The binder covers a largely helical surface toward the C-terminal end of a YlxR domain-containing protein from Pseudoramibacter alactolyticus. This surface mixes charged and nonpolar side chains and runs into the target's terminal tail.

Target sequence: MMKKIPMRTCIACKEKQPKKDLIRIVYNETEGLTYDLTGKKNGRGAYICRNLQCLDKLKKETLQSALKQSISNEAFDQLIVALRKEIQPM

Starting design, a 93-residue minibinder: SRLERLLEELERAARSRVPRVLRRIERELARLAKRAIRRSRSEARKAKIRRNFEILKSDAAFIVMYVREGRSIKVPIEAFVEDAREAERFMRQ

Computed backbone of the complex, before any changes:
């Protein structure tokens, strides 16, 4: 008798969490490297916990492996700063 | 403003000076926040000023970490400067 809650592994802390509690990161040709709050953006997804502890320890190489996509240092830094703002909106 | 001059200094600073300039910016932000909080009658406004200050402190610590790790700080500094300017504008309202 059980509805399965979609679960994904955080690429930083490696813990499984409900998908709704994670931020989805994607790469696609239209937007490049971006995050996806709707779940509807095209591309392979990688997931990270919605907190600075996981975000600030995320390495570019980890994200490259999860997305199977080469990522420039600048694109990675822009993503991290954007996600910090998403987690801490002013 | 004094904050704007410090932010311009941050944008020009060599990597080795960035942590020191950030400490000066943090002190000026604290001074501005304290004054704006004392002058406000709105608890919601006070709370936002405090929260924005804590976010800016967190972002400054993040930049210092990047400096120590030898990572590029261009993008983090640009974002910090824009947020600090926004916080100052809010405190002036």
């Amino acid at each position: 008798m059980m509805k399965k809650i979609p679960m994904r592994t955080c690429i930083a802390c490696k813990e499984k969490q409900p998908k709704k509690d994670l931020i989805r990161i994607v790469y696609n040709e239209t937007e490049g490297l971006t995050y996806d709050l709707t779940g509807k953006k095209n591309g392979r997804g990688a997931y990270i916990c919605r907190n600075l502890q996981c975000l600030d320890k995320l390495k570019k190489e980890t994200l490259q492996s999860a997305l199977k996509q080469s990522i420039s240092n600048e694109a990675f830094d822009q993503l991290i700063v954007a996600l910090r703002k998403e987690i801490q909106p002013m | 403003s004094r904050l704007e001059r410090l932010l311009e200094e941050l944008e020009r600073a060599a990597r080795s000076r960035v942590p020191r300039v950030l400490r000066r910016i943090e002190r000026e932000l604290a001074r501005l926040a304290k004054r704006a909080i004392r002058r406000s009658r709105s608890e919601a406004r006070k709370a936002k000023i405090r929260r924005n200050f804590e976010i800016l402190k967190s972002d400054a610590a993040f930049i210092v970490m990047y400096v120590r790790e030898g990572r590029s700080i261009k993008v983090p500094i640009e974002a910090f400067v824009e947020d600090a300017r926004e916080a100052e504008r809010f405190m002036r309202q």

On the target, the site takes in a helix running from E74 to K85, the tail residues Q88, P89 and M90, and a second patch around D56. The binder presents its third and fourth helices and the loop between them. Each variant makes one substitution in the working design, the best sequence up to that point, and is compared with it. None of these binders has been made or assayed; all structures and binding effects are computed.

Computationally, the binder carrying A to S at position 30 binds comparably to the working design. This position lies in the second helix, where neither residue makes a lasting contact with the target. The added hydroxyl has no partner across the interface, and A30 stays.

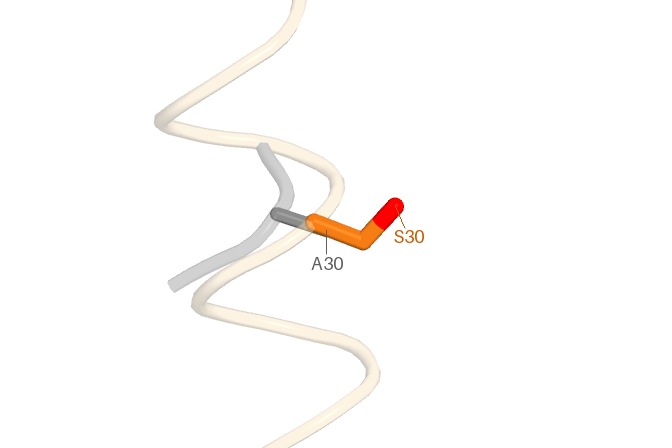
A to S at position 30, with no target residue near enough to draw; in the close-ups, the old side chain is gray, the new one orange and target residues blue. Throughout, dashed lines are the polar contacts of just the one model drawn; the text counts only contacts that most of the models share.

Carrying F to W at position 62, the binder is expected to attach with about equal firmness. In the third helix, phenylalanine rests against the target's D56, I80 and R84; tryptophan keeps the last two and exchanges D56 for V81. The binder's A79 replaces its V75 against the target's V81, and its R71 loses a salt bridge to the target's D77. The larger ring seems to redistribute contacts without net benefit, so F62 is kept.

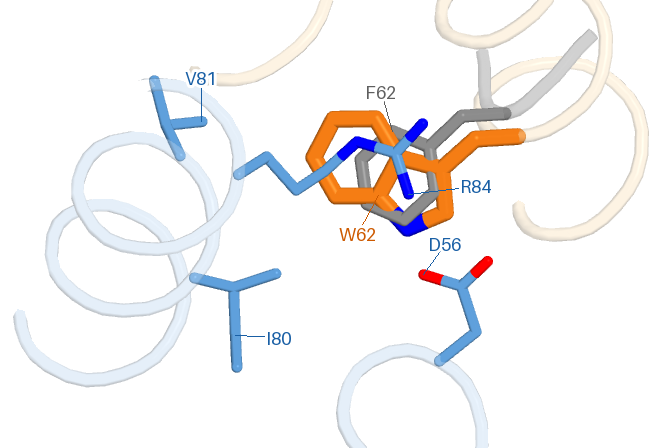
F to W at position 62, with the target's D56, I80, V81 and R84.

I to L at position 55 appears, in the model, to impair binding severely. Both residues contact the target's Q88 and M90 from the third helix, but with leucine the binder loses the hydrogen bond from R51 to the backbone of the target's P89, along with the R71 salt bridge. Moving the side-chain branch one carbon outward may disturb how the tail is seated. The substitution is discarded.

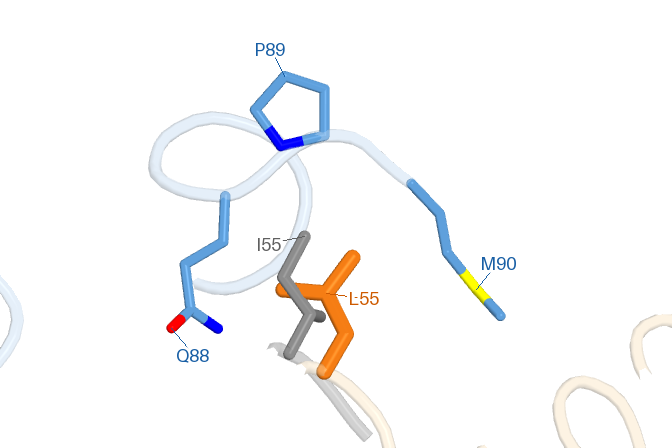
I to L at position 55, with the target's Q88, P89 and M90.

The predicted effect of D to G at position 59 is strongly unfavorable. Aspartate, in the third helix, forms a salt bridge with the target's R84, whereas glycine holds no contact. The binder's N52, F62 and V75 also let go of the target's M90, D56 and V81, respectively, although its A79 picks up V81. Such scattered losses suggest that glycine loosens the helix as well as leaving R84 less covered. D59 remains.

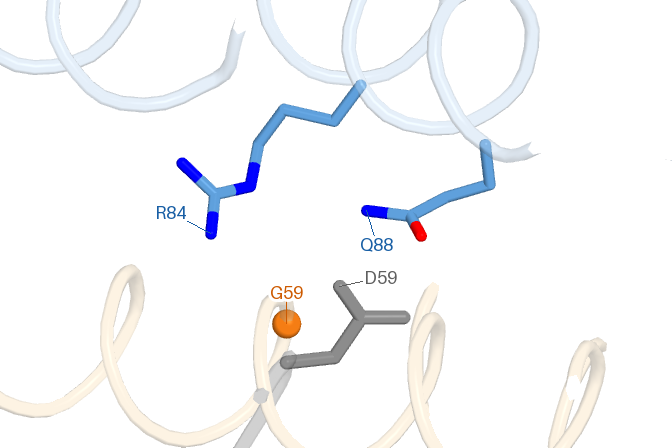
D to G at position 59, with the target's R84 and Q88.

With F to E at position 62, the variant falls far short of the working design in predicted binding. No reliable bound arrangement emerges, so its contacts cannot be described. A plausible cause is that a carboxylate replaces the nonpolar ring beside the target's I80 and acidic D56, at a cost that nearby R84 cannot repay. The variant is dropped.

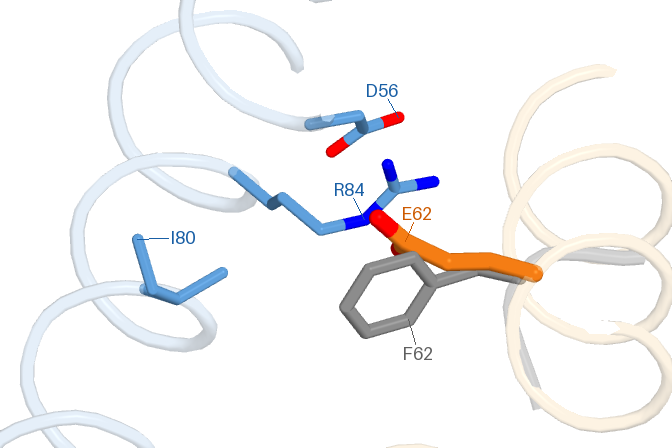
F to E at position 62, overlaid on the working design's pose, with the target's D56, I80 and R84.

Relative to the working design, D to P at position 59 greatly weakens the modelled association. Aspartate's pairing with the target's R84 gives way to a complex that cannot be placed with confidence. Proline lacks a backbone amide hydrogen and probably distorts the third helix in the middle of its binding face. It is not adopted.

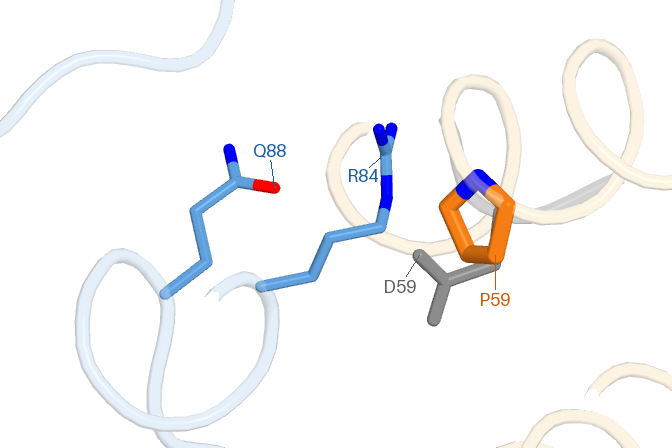
D to P at position 59, with the target's R84 and Q88.

In the calculations, the binder carrying V to Q at position 75 binds less well than the working design. Valine, in the fourth helix, lies against the target's D77, Q78 and V81. Glutamine retains only Q78, adding a hydrogen bond to its backbone. That bond apparently does not make up for a compact nonpolar group fitted against the target helix, and V75 is retained.

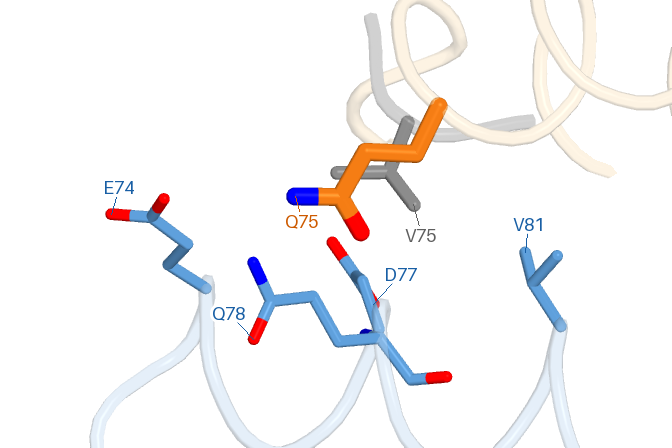
V to Q at position 75, with the target's E74, D77, Q78 and V81.

Carrying D to R at position 83, the binder is predicted to attach more firmly. Aspartate, in the fourth helix, pairs with the target's K85 and touches M90. Arginine lies along both and donates a hydrogen bond to the backbone of the target's Q88. Meanwhile, the binder's E82 takes over the salt bridge with K85, and its A79 meets the target's V81. The gain could come from removing the aspartate as much as from adding arginine. This variant becomes the working design.

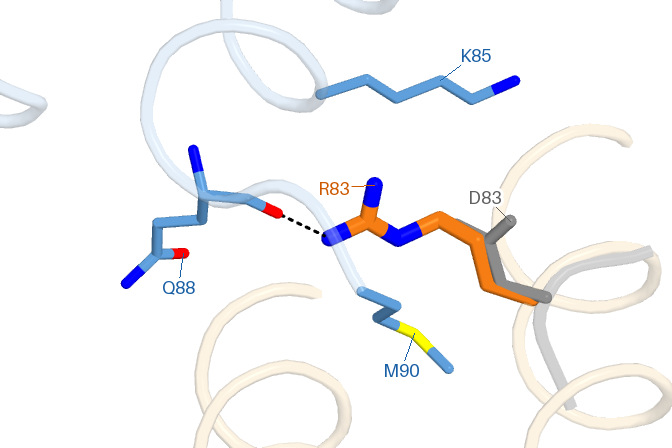
D to R at position 83, with the target's K85, Q88 and M90.

I to V at position 55 appears to have little effect on computed binding. Valine preserves the contacts with the target's Q88 and M90, and only the binder's R71 salt bridge disappears. Valine and isoleucine both branch at the beta carbon, unlike leucine, which suggests that shape matters more than size here. I55 stays in place.

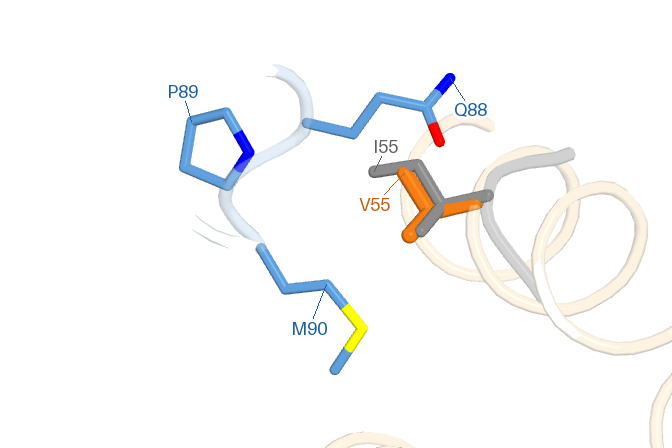
I to V at position 55, with the target's Q88, P89 and M90.

For P to E at position 76, the predicted effect on binding is highly unfavorable. Proline, early in the fourth helix, only grazes the target's V81, and the glutamate variant yields no dependable model of the complex. A negative charge would probably be ill suited to a spot between the target's acidic D77 and nonpolar V81. The substitution is set aside.

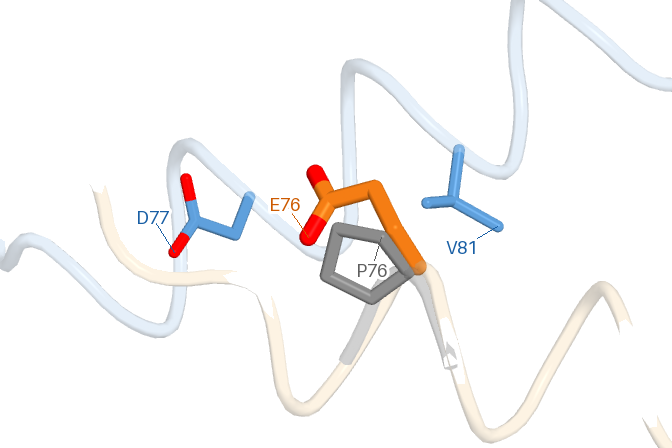
P to E at position 76, overlaid on the working design's pose, with the target's D77 and V81.

The variant with M to Q at position 65 roughly matches the working design in modelled binding. Methionine, in the third helix, brushes the target's D56, and glutamine makes no persistent contact. There seems to be little to lose in this arrangement, and M65 is kept.

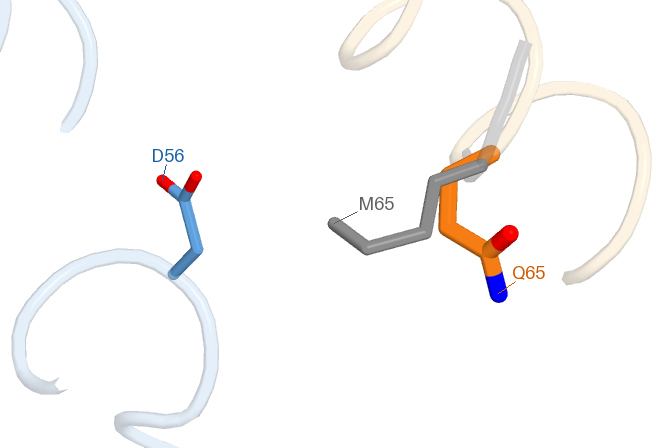
M to Q at position 65, with the target's D56.

Against the working design, R to F at position 83 sharply weakens the predicted association. Phenylalanine keeps none of arginine's contacts with the target's K85, Q88 and M90. The binder's N52 also leaves the target's M90, and its E82 parts from K85. The rigid ring may be unable to settle beside the tail, and so may disturb neighboring contacts. R83 remains.

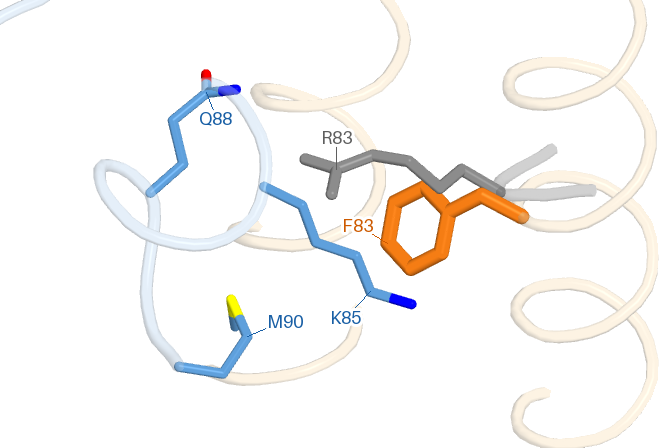
R to F at position 83, with the target's K85, Q88 and M90.

Computationally, the binder carrying E to S at position 82 binds about as well as the working design. Serine gives up the salt bridge from the fourth helix to the target's K85 and forms nothing in its place. The ion pair evidently adds little, perhaps because water competes for both charges. The working design keeps E82.

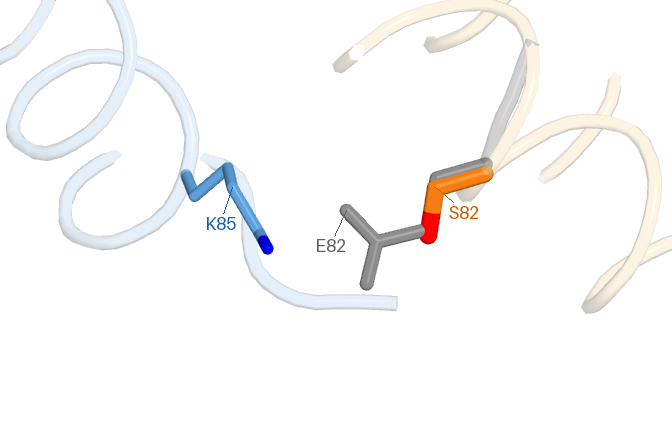
E to S at position 82, with the target's K85.

With R to A at position 83, the binder is expected to hold the target with much the same firmness. Alanine drops arginine's contacts with the target's K85 and Q88 and scarcely reaches M90. The binder's R71 also leaves the target's D77 and approaches the like-charged K59. Since arginine's own contacts prove dispensable, its earlier advantage more likely reflects removal of the aspartate. R83 is nevertheless retained.

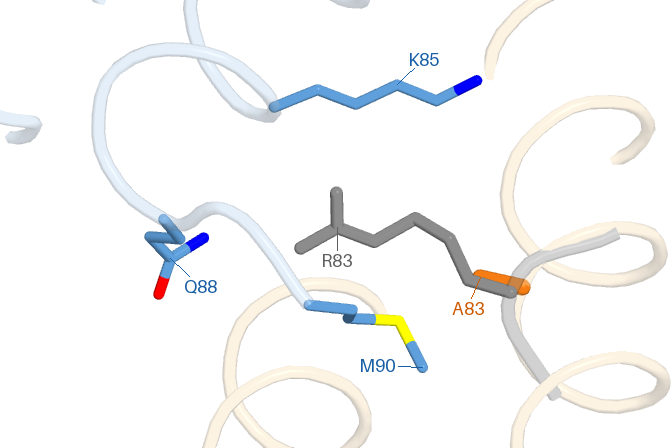
R to A at position 83, with the target's K85, Q88 and M90.

E to F at position 86 appears to leave predicted binding essentially unchanged. Both side chains reach the target's M90 from the fourth helix. An aromatic ring can pair well with methionine, but it brings no additional partner here, and E86 stays.

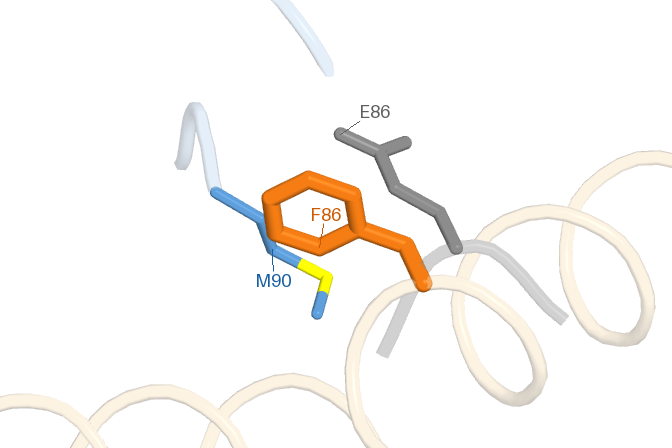
E to F at position 86, with the target's M90.

The computed effect of P to F at position 76 is favorable. Where proline only skims the target's V81, phenylalanine sits against D77, I80 and V81. The binder's R71 salt bridge is lost, as is the contact between its V75 and the target's Q78. Covering the nonpolar patch on the target helix seems to outweigh both losses, consistent with the poor showing of glutamate here. F76 enters the working design.

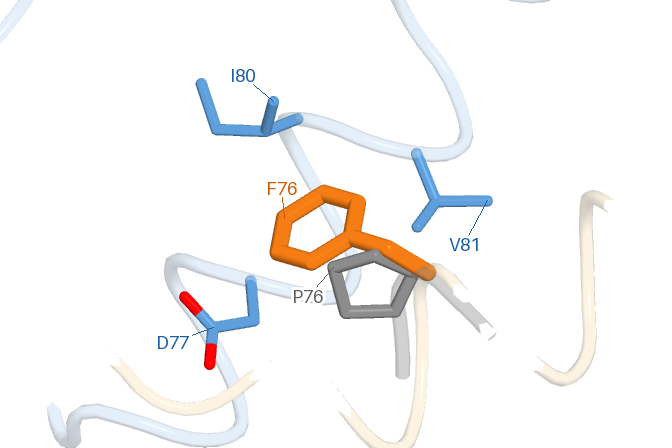
P to F at position 76, with the target's D77, I80 and V81.

In predicted binding, the variant with S to N at position 72 stands level with the working design. From the loop between the third and fourth helices, either small polar residue makes only glancing contact with the target's D77. The binder's A79 slips off the target's V81 without evident cost, and S72 is kept.

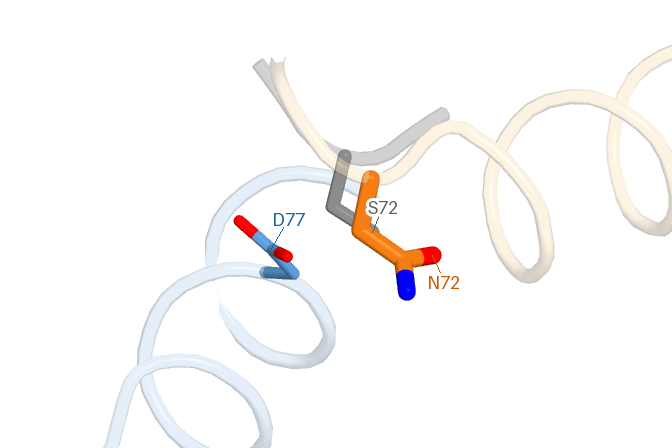
S to N at position 72, with the target's D77.

Relative to the working design, D to Y at position 59 does not appreciably alter the modelled association. Tyrosine lies against the target's R84 instead of forming a salt bridge. The binder loses the backbone hydrogen bond between its S58 and that arginine, and its E82 and R83 both leave the target's K85. A negative charge is thus not required in this design; glycine and proline more likely suffer from disrupting the helix or leaving R84 without a partner. D59 is retained.

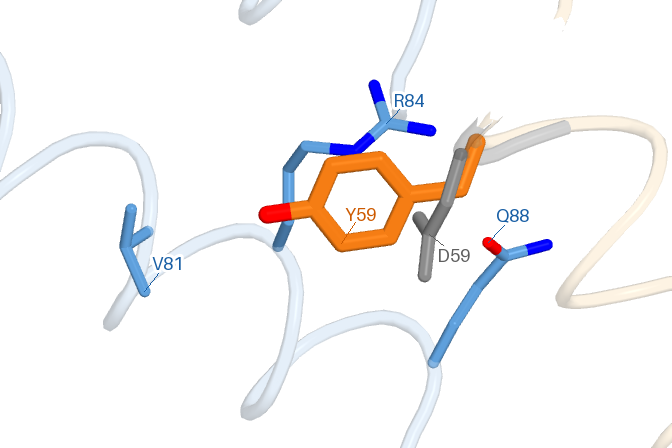
D to Y at position 59, with the target's V81, R84 and Q88.

By calculation, the binder carrying F to M at position 62 compares favorably with the working design. Methionine keeps the target's D56 and R84 but releases I80, which the binder's F76 already covers. The binder's M65 and Y66 now settle against the target's D56, with Y66 hydrogen bonding to its backbone, while V75 loses the target's V81. A slimmer, flexible, still nonpolar side chain may let this end of the third helix close in. M62 is carried forward.

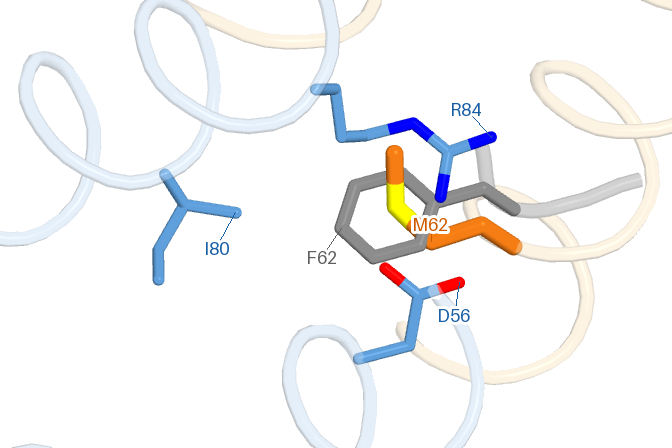
F to M at position 62, with the target's D56, I80 and R84.

The best design overall therefore combines D to R at position 83, P to F at position 76 and F to M at position 62. It is predicted to bind far better than the starting design, and its interface is modelled with confidence.

Final design: SRLERLLEELERAARSRVPRVLRRIERELARLAKRAIRRSRSEARKAKIRRNFEILKSDAAMIVMYVREGRSIKVFIEAFVERAREAERFMRQ

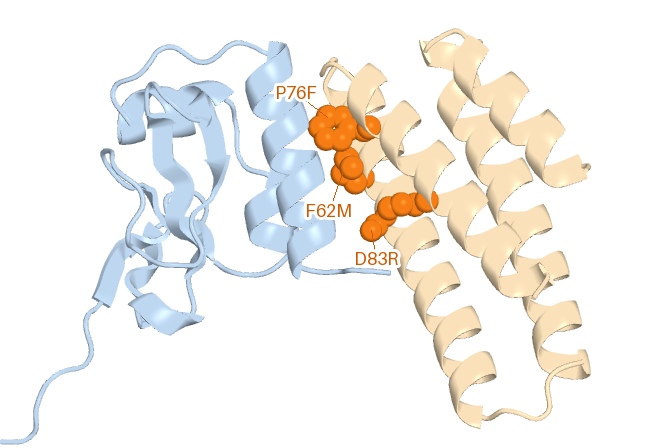
The final complex, with the target pale blue, the binder pale orange and the side chains that differ from the start as orange spheres.

For this target, the predictions favor nonpolar cover along the helix bearing D77, I80, V81 and R84. On the binder, that means an aromatic ring at position 76, valine rather than glutamine at 75, and an uncharged, hydrophobic residue at 62. Methionine does best there with F76 present, and is accompanied by contacts from the binder's M65 and Y66 to the target's D56. The target's R84 is served by aspartate or tyrosine at binder position 59, supported by S58. Its tail favors a beta-branched isoleucine or valine at binder position 55, beside the hydrogen bond from R51, and arginine or alanine over aspartate at 83.

The predictions argue against glutamate at binder positions 62 and 76, glycine or proline at 59, leucine at 55 and phenylalanine at 83. Positions 30, 65, 72, 82 and 86 tolerate the one substitution tried at each, and the salt bridges to the target's D77 and K85 appear expendable. Overall, the predictions favor close fit and intact helices over the pairing of every surface charge.